Researcher: The target is a bacterial DUF1579 domain-containing protein, or possibly one domain of it: MNISSTATTISNSSDFLRLLIISLALVWQPAWASKASFSQFCEALNGHWQGDGAQRGQTPKELSLDAICSKDKRQLLLSVSEGARHPLSETWWFRDQDPSVGLWYFDGVTEERFQSFTLYHQGSGFSLLGEGQSGGRPALIQLLFEADNDGWLWRQNLHYLDEDSDSYQTYRAISLQPR

The starting antibody Fv, with VH and VL each numbered sequentially, is: VH: DVQLQESGPSLVKPSQTLSLTCSVTGDSKRAGYWSWIRKFPGNRLEYMGYVGSRGLTFYNPSLKSRISITRDTSKNQYYLDLNSVTTEDTATYYCANADFDYWGQGTLVTVSA VL: DIVLTQSPATLSVTPGNSVSLSCRASQSVDDFLHWYQQKSHESPRLLIKFADELESGIPSRFSGSGSGTDFTLSINSVETEDFGMYFCQQFDVFLTTFGGGTKLEIK

Here is the predicted structure of the unmutated complex.
């Protein structure tokens, strides 16, 4: 959990980066025109889905995903259940925090994480981009939702900041169709 | 133990559809994912795709426009259809379970005019 | 796509000697790499999973090592039953790929 959820507590070294981001945002106002609204993302994912999930190094697993977009369209709750015999449910709780999207994640056992994203359109789908960690290494994180017929291909992509490569690596993907 | 057996024609003409059947016998408590793999002359293996327990599929992008994998759970049979074949599709075709620890014996399919 | 390059393509060995077979990945696959043996007229047989875990029922003369991009299958004191093809395999998300194989043959 990020203790700095109180946005007013700023350390000296991070002030320069935040000021740079604010300045770049003003210069990149036309680029922000490609941002997607949270309500569109929320409505598009709302429903009951079934499909397959796959992680690097593992064979595919059957899964289901139940998504609830709140009535005010400011919260999207995903319950992802893997396995037919021993369903383990993980929770993805997205909240509209204009101008960002906050994710509160629970792995269904012990791990809880918070992650902040910027939400964009990508094709007929959505891309959430943010900074975080994977395996204790700093990384850029992308949650990419691509429309696939009447369903979705949800890819979870990483780019480690301690590497020279510019490419994202897909760590997990979930292929969904309506249930 | 699970046993898998491929069956179908050994000779297919170019531009036709190659159709194969994988018959599964034995302990079926491992209901799940069933894959097709092929081995070309020269011993190169290529993963083709799978069909899952609820009929969901994944196809190798290199084949996505030509491949269909389907199932008939009442017969415990899984089917491969490969459309518009060429001589480059000549290979030994295998079916396997999700963990690739059970394979069929393989069936050679030759694509020739 | 992740490409697995196996070398050498053919390895000739006298029974009783030891050999090492190489598999190189075009990008890191961590330890998510498996080894298979395929003898003439047989289907592939899983030998090693996760780079170094010996599959149940496989003789201890087989071993695997490596992580990231460079992997090795070792056979200590090759027996006549070991001749055949050897393949490495990696699991990416949804798509698995195989190496081109190494033929182990009698010298």
């Amino acid at each position: 959990m990020n203790i700095s959820s109180t946005a007013t507590t700023i350390s000296n070294s991070s002030d320069f980066l935040r000021l740079l981001i604010i300045s770049l945002a003003l210069v990149w106002q036309p680029a922000w025109a490609s941002k997607a609204s949270f309500s569109q993302f929320c409505e598009a994912l709302n429903g009951h889905w079934q499909g397959d999930g796959a992680q690097r190094g593992q064979t595919p697993k059957e899964l289901s995903l139940d998504a609830i977009c709140s009535k005010d369209k400011r919260q999207l709750l995903l319950s992802v259940s893997e396995g037919a015999r021993h369903p383990l449910s993980e929770t993805w709780w997205f909240r509209d925090q204009d101008p960002s999207v906050g994710l509160w994640y629970f792995d269904g056992v012990t791990e809880e994480r918070f992650q902040s994203f910027t939400l964009y359109h990508q094709g007929s789908g959505f891309s959430l981009l943010g900074e975080g960690q994977s395996g204790g290494r700093p990384a850029l994180i992308q949650l990419l939702f691509e429309a696939d017929n009447d369903g979705w291909l949800w890819r979870q992509n990483l780019h480690y900041l301690d590497e020279d490569s510019d490419s994202y690596q897909t760590y997990r993907a979930i292929s969904l169709q309506p249930r | 133990d699970v046993q898998l057996q491929e069956s179908g024609p050994s000779l297919v003409k170019p531009s036709q559809t190659l159709s194969l059947t994988c018959s599964v016998t034995g302990d079926s408590k491992r209901a799940g994912y069933w894959s097709w793999i092929r081995k070309f002359p020269g011993n190169r293996l290529e993963y083709m795709g799978y069909v899952g327990s609820r009929g969901l599929t994944f196809y190798n992008p290199s084949l996505k426009s030509r491949i269909s994998i389907t199932r008939d759970t009442s017969k415990n049979q899984y089917y491969l259809d490969l459309n518009s074949v060429t001589t480059e599709d000549t290979a030994t075709y295998y079916c396997a379970n999700a963990d690739f620890d059970y394979w069929g014996q393989g069936t050679l399919v030759t694509v020739s005019a | 796509d992740i490409v697995l390059t196996q070398s050498p393509a053919t390895l000739s060995v006298t029974p009783g000697n030891s050999v090492s077979l190489s598999c190189r990945a075009s990008q890191s696959v961590d330890d998510f790499l498996h080894w298979y043996q395929q003898k003439s007229h047989e289907s592939p047989r899983l030998l090693i999973k996760f780079a170094d875990e010996l599959e149940s029922g496989i003789p201890s003369r087989f071993s695997g090592s490596g992580s990231g991009t460079d992997f090795t299958l070792s056979i200590n004191s090759v027996e006549t039953e070991d001749f055949g093809m050897y393949f490495c395999q990696q699991f990416d998300v949804f798509l698995t790929t195989f190496g081109g194989g190494t033929k182990l043959e009698i010298k």

Modeller: All structures and outcomes here are computed predictions, and none is an experimental measurement.

Researcher: Would the binder be expected to bind better or worse after VL D92G?

Modeller: Far worse. In CDR-L3, VL D92 only grazes target R56 and T170, yet with glycine the complex has no reliable predicted arrangement. Such light contacts hardly explain that. Glycine may loosen the loop that positions VL F91, V93 and F94 against the target.

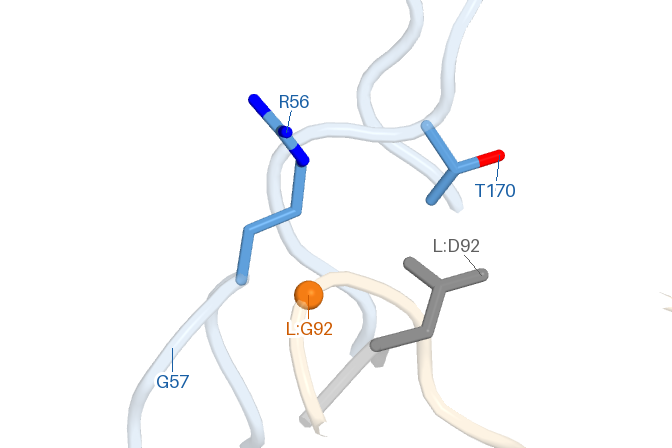
VL D92G is overlaid on the earlier pose near target R56, G57 and T170, with the old side chain gray, the new one orange and target residues blue. Throughout, dashed lines are the polar contacts of just the one model drawn; the text follows the consensus of the predictions, so the two can differ.

Researcher: Is the VL S28Y variant predicted to be a stronger or weaker binder than the parent sequence?

Modeller: Weaker. This CDR-L1 position hydrogen bonds to target R56 through its backbone with either serine or tyrosine. The large ring adds no contact, and the reason for the decline is unclear.

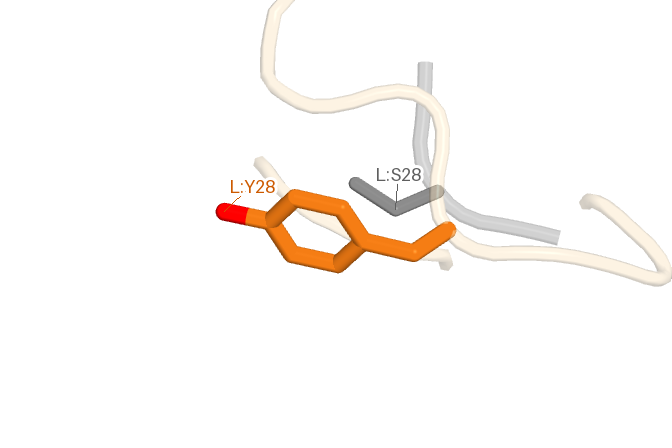
VL S28Y is shown with no target residue close enough to be drawn.

Researcher: Does VH A98P weaken or strengthen the modelled association with the target?

Modeller: It weakens it. Alanine and proline both just brush target T59, so the contacts offer no explanation. Proline restricts the backbone and removes its amide hydrogen, which may not suit this short CDR-H3.

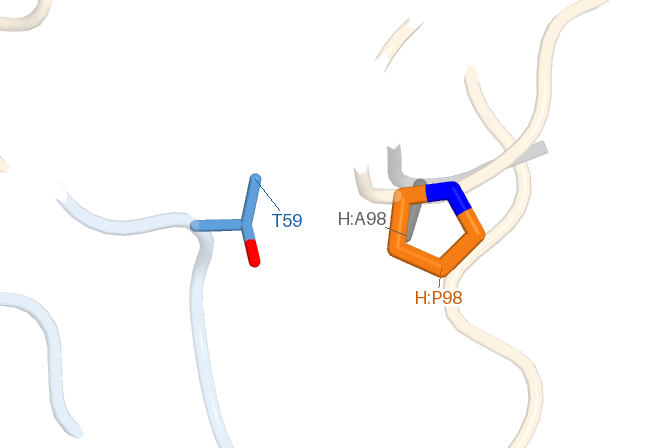
VH A98P is shown beside target T59.

Researcher: Would predicted binding be better or worse after VH L56F?

Modeller: Better. In CDR-H2, leucine rests against target G51, D52 and Q177. Phenylalanine keeps G51 and Q177 but trades D52 for Q50. A flat ring plausibly fits well over the exposed glycine backbone and the neighbouring glutamines. The substitution joins the parent sequence.

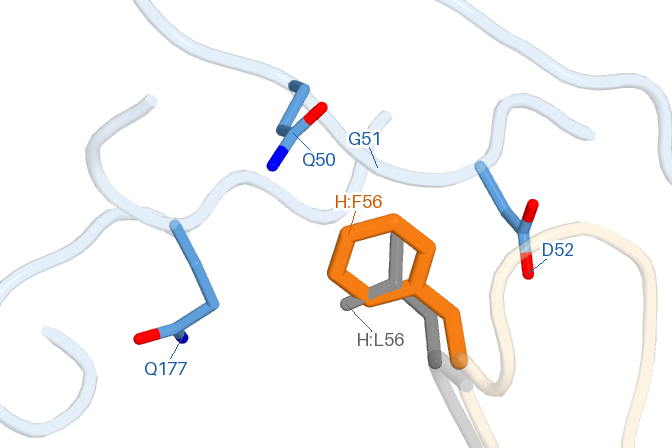
VH L56F is shown with target Q50, G51, D52 and Q177.

Researcher: Is the VH S53P variant a stronger or weaker binder than this new parent sequence?

Modeller: Stronger, by prediction. Serine hydrogen bonds to target E62 and packs against it, while proline keeps only the packing. Since the design improves despite losing that bond, I infer that proline may steady CDR-H2 in a useful shape. It is carried forward alongside VH F56.

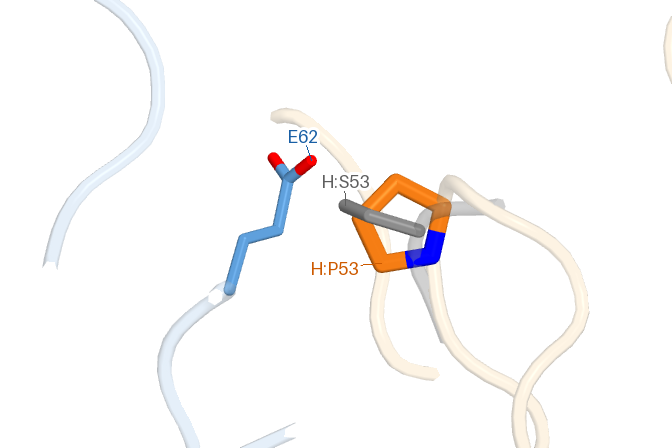
VH S53P is shown beside target E62.

Researcher: Does VH R54K weaken or strengthen the predicted association?

Modeller: It does neither. This CDR-H2 arginine lies against target E62, forms a salt bridge with it, and hydrogen bonds to the backbone of target G51 and L63. Lysine retains just the salt bridge, which suggests that the charge pairing matters more than the rest. The parent sequence keeps arginine.

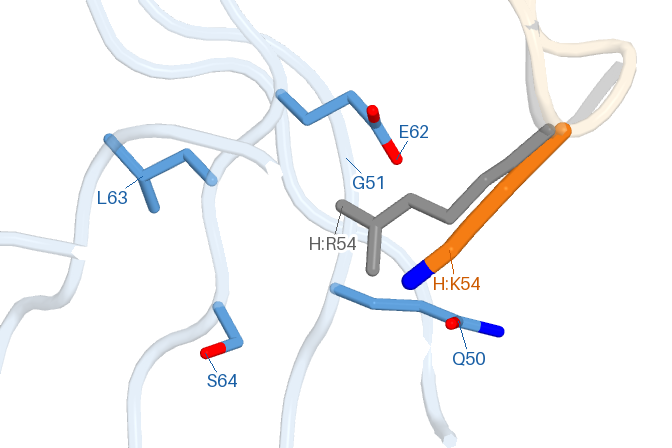
VH R54K is shown with target Q50, G51, E62, L63 and S64.

Researcher: Would the binder bind better or worse after VH F56R?

Modeller: Worse, the prediction says. Arginine gives up the ring's packing on target Q50 and Q177. It instead lies against target G51 and D52, hydrogen bonds to the G51 backbone, and forms salt bridges with D52 and E62. Meanwhile, VH Y50 stops packing on target D52, and VH R54 loses its bonds to the target backbone. The new charge seems to compete with neighbours that already engage this acidic patch.

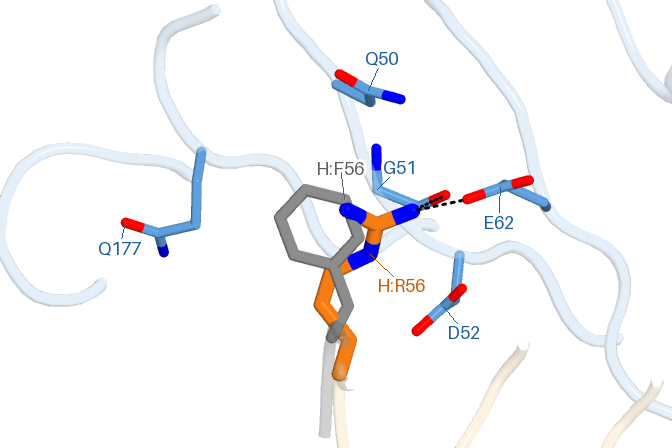
VH F56R is shown with target Q50, G51, D52, E62 and Q177.

Researcher: Is the VH F56L variant expected to be stronger or weaker than the parent sequence?

Modeller: Weaker. Leucine returns to target D52 and leaves Q50, while keeping G51 and Q177. Packing also disappears between VH Y50 and target D52, and between VL F94 and target S175. Phenylalanine is thus favored over leucine with either serine or proline at VH position 53, and it stays.

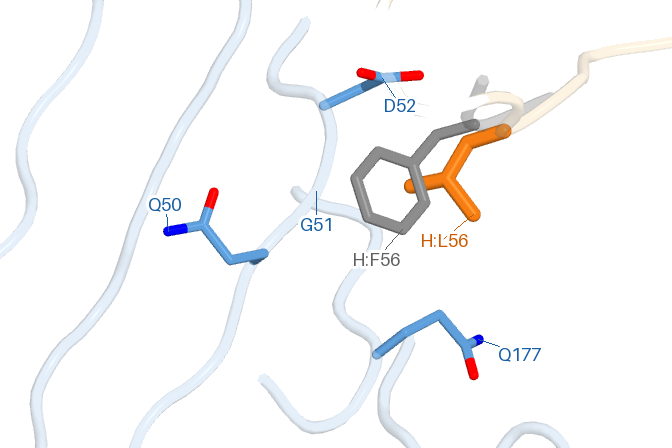
VH F56L is shown with target Q50, G51, D52 and Q177.

Researcher: Does VL F94Y weaken or strengthen the modelled association?

Modeller: It weakens it greatly. This CDR-L3 phenylalanine covers target D52, G53, A54, A173 and S175. Tyrosine still packs on the alanines and hydrogen bonds to S175, but leaves D52 and G53. Target D52 also loses its hydrogen bond to VH Y33 and its packing with VH Y50, and VH R54 lets go of the target L63 backbone. New contacts, from VH R54, F56 and D99 to target Q50, D52 and T59 respectively, do not compensate. Accommodating the hydroxyl probably disturbs a close fit.

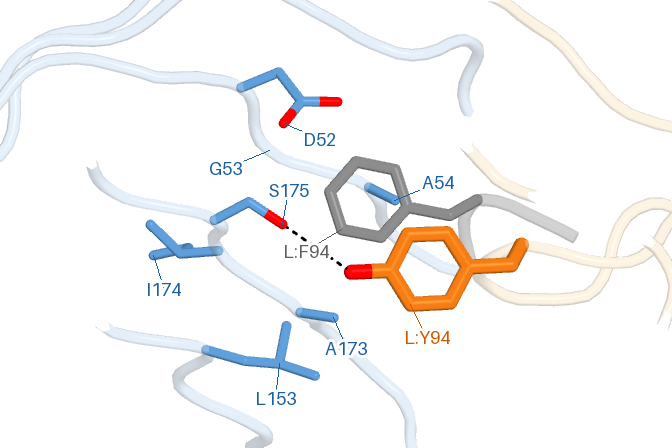
VL F94Y is shown with target D52, G53, A54, L153, A173, I174 and S175.

Researcher: Would binding be better or worse after VL F94K?

Modeller: Far worse in the prediction, which yields no dependable placement on the target. A flexible, charged lysine is presumably a poor replacement for a ring lying over glycine and alanines, even with target D52 nearby.

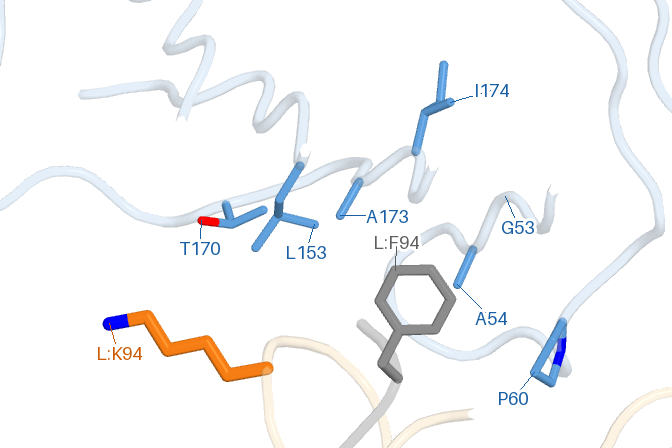
VL F94K is overlaid on the earlier pose with target G53, A54, P60, L153, T170, A173 and I174.

Researcher: Is the VL S28D variant a stronger or weaker predicted binder than the parent sequence?

Modeller: Neither, about on par with it. The backbone hydrogen bond to target R56 persists, and aspartate adds no salt bridge. Given the tyrosine result, this position may simply prefer a small side chain. Serine stays.

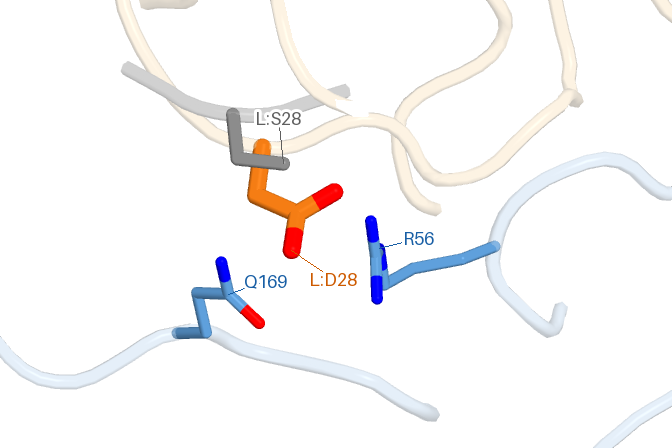
VL S28D is shown with target R56 and Q169.

Researcher: Does VH R54H weaken or strengthen the computed association?

Modeller: It weakens it sharply. Histidine hydrogen bonds to target E62, but arginine's salt bridge, packing and backbone bonds are gone. VH F56 gains packing on target D52 and VH D99 a hydrogen bond to target T59, while VH A98 loses its contact with T59. Because lysine is tolerated, the likely problem is that histidine is shorter and mostly uncharged.

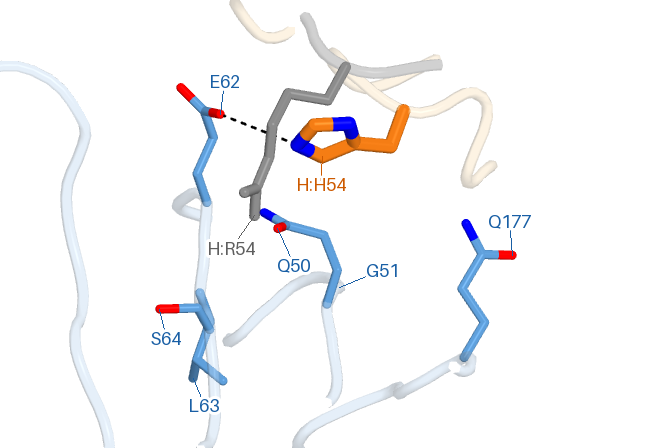
VH R54H is shown with target Q50, G51, E62, L63, S64 and Q177.

Researcher: Would the binder bind better or worse after VL F50M?

Modeller: Neither, predicted binding is similar. The CDR-L2 phenylalanine only skims target G57, and methionine makes no lasting contact. VH A98 also loses its packing on target T59. These contacts appear to be peripheral, and the parent sequence is unchanged.

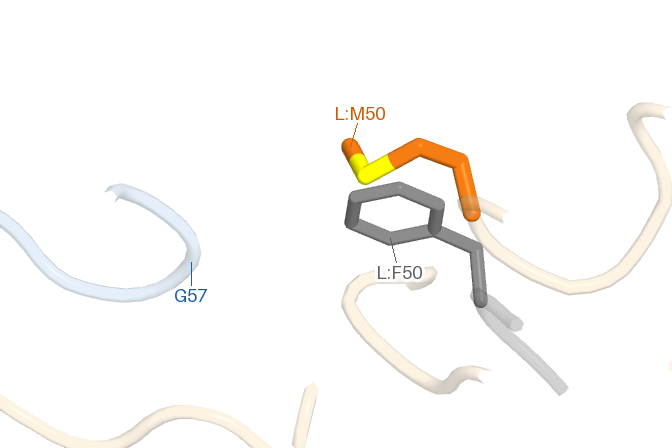
VL F50M is shown beside target G57.

Researcher: Is the VL F91T variant expected to be stronger or weaker than the parent sequence?

Modeller: Much weaker, with no trustworthy bound arrangement. In CDR-L3, VL F91 sits against G57 and T59 in a target loop and makes a backbone-to-backbone hydrogen bond with G57. Threonine could in principle make that bond too, so the ring probably supplies the packing that holds the backbones together.

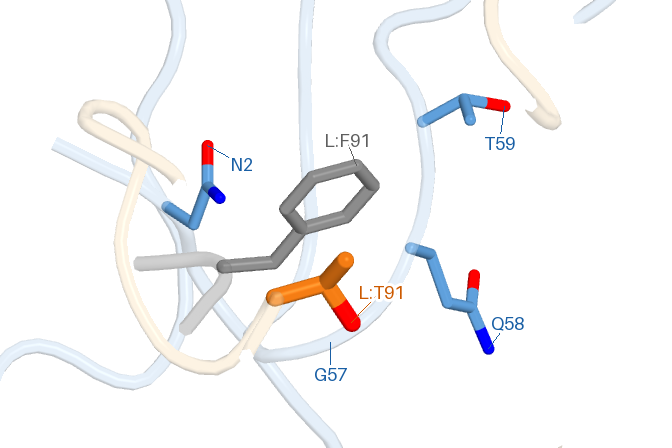
VL F91T is shown with target N2, G57, Q58 and T59.

Researcher: Does VL F94T weaken or strengthen the predicted association?

Modeller: It weakens it severely, and again no convincing complex emerges. Threonine is likely too small to span the surface from target D52 to S175. With tyrosine and lysine also faring badly, the site appears to need both bulk and a nonpolar side chain.

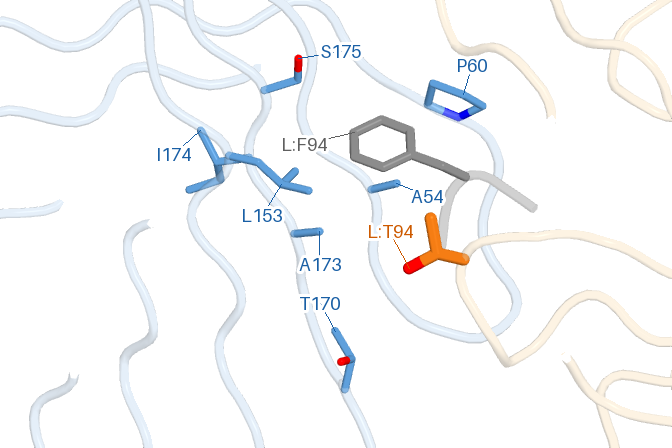
VL F94T is overlaid on the earlier pose with target A54, P60, L153, T170, A173, I174 and S175.

Researcher: Would modelled binding be better or worse after VH Y50R?

Modeller: Far worse. This CDR-H2 tyrosine hydrogen bonds to target D52 and packs against both D52 and P60. Arginine keeps the P60 contact and forms a salt bridge with D52, but no longer packs on it, and VH R54 loses its bond to the target G51 backbone. Charge pairing apparently cannot replace the combined fit of ring and hydroxyl.

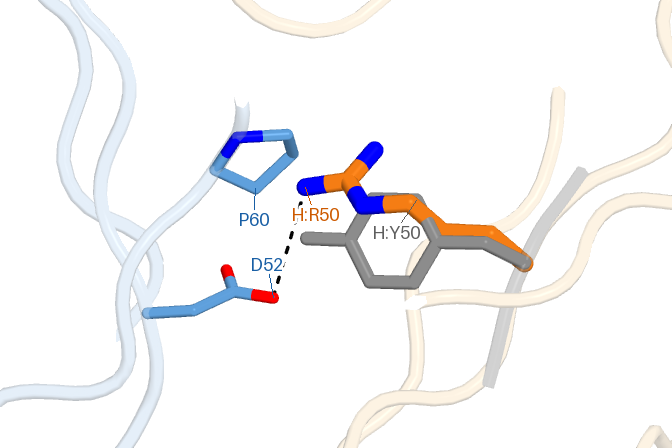
VH Y50R is shown with target D52 and P60.

Researcher: Is the VL D30E variant a stronger or weaker binder than the parent sequence?

Modeller: Neither, it is predicted to be about level. Both acids form a salt bridge from CDR-L1 to target R56, and the longer glutamate adds some packing on it without clear benefit. Length seems unimportant here when the charge is kept. Aspartate stays.

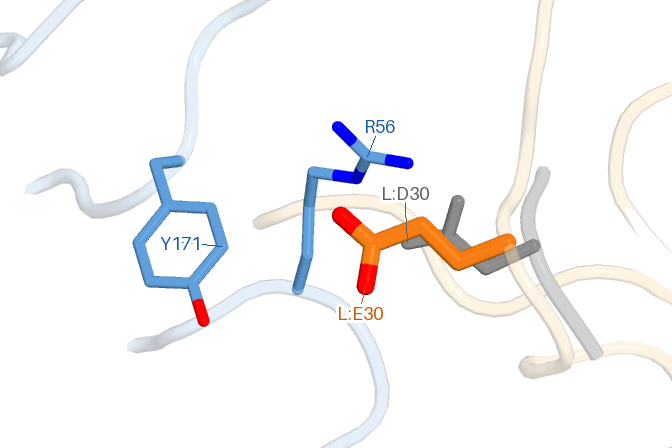
VL D30E is shown with target R56 and Y171.

Researcher: Which design comes out best overall?

Modeller: The one carrying VH S53P/L56F, which is predicted to bind far better than the starting design, with a confidently modelled interface. Its sequence is: VH: DVQLQESGPSLVKPSQTLSLTCSVTGDSKRAGYWSWIRKFPGNRLEYMGYVGPRGFTFYNPSLKSRISITRDTSKNQYYLDLNSVTTEDTATYYCANADFDYWGQGTLVTVSA VL: DIVLTQSPATLSVTPGNSVSLSCRASQSVDDFLHWYQQKSHESPRLLIKFADELESGIPSRFSGSGSGTDFTLSINSVETEDFGMYFCQQFDVFLTTFGGGTKLEIK

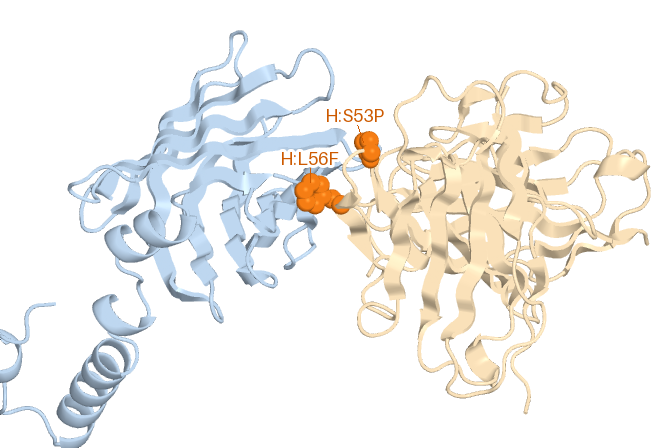
The whole final complex is shown with the target pale blue, the binder pale orange and the side chains that differ from the start as orange spheres.

Researcher: What does this target want from a binder?

Modeller: The predictions favor aromatic rings against its flat, small-residue surfaces: VL F94 over target G53, A54 and A173, VL F91 against target G57 and T59, and VH F56 over target Q50, G51 and Q177. Around target D52 and P60 they favor tyrosine at VH position 50. VH Y33 engages the same patch and VL V93 packs broadly beside VL F94, though no round tests either.

Target E62 is best served by a long, positive side chain at VH position 54, with proline just before it. Target R56 pairs with either acid at VL position 30, while VL positions 28 and 50 tolerate modest changes.

The predictions disfavor glycine at VL position 92, proline at VH position 98, tyrosine at VL position 28 and histidine at VH position 54. Above all, they argue against trading a well-seated ring for a smaller or more polar side chain, even when the replacement offers a new hydrogen bond or salt bridge.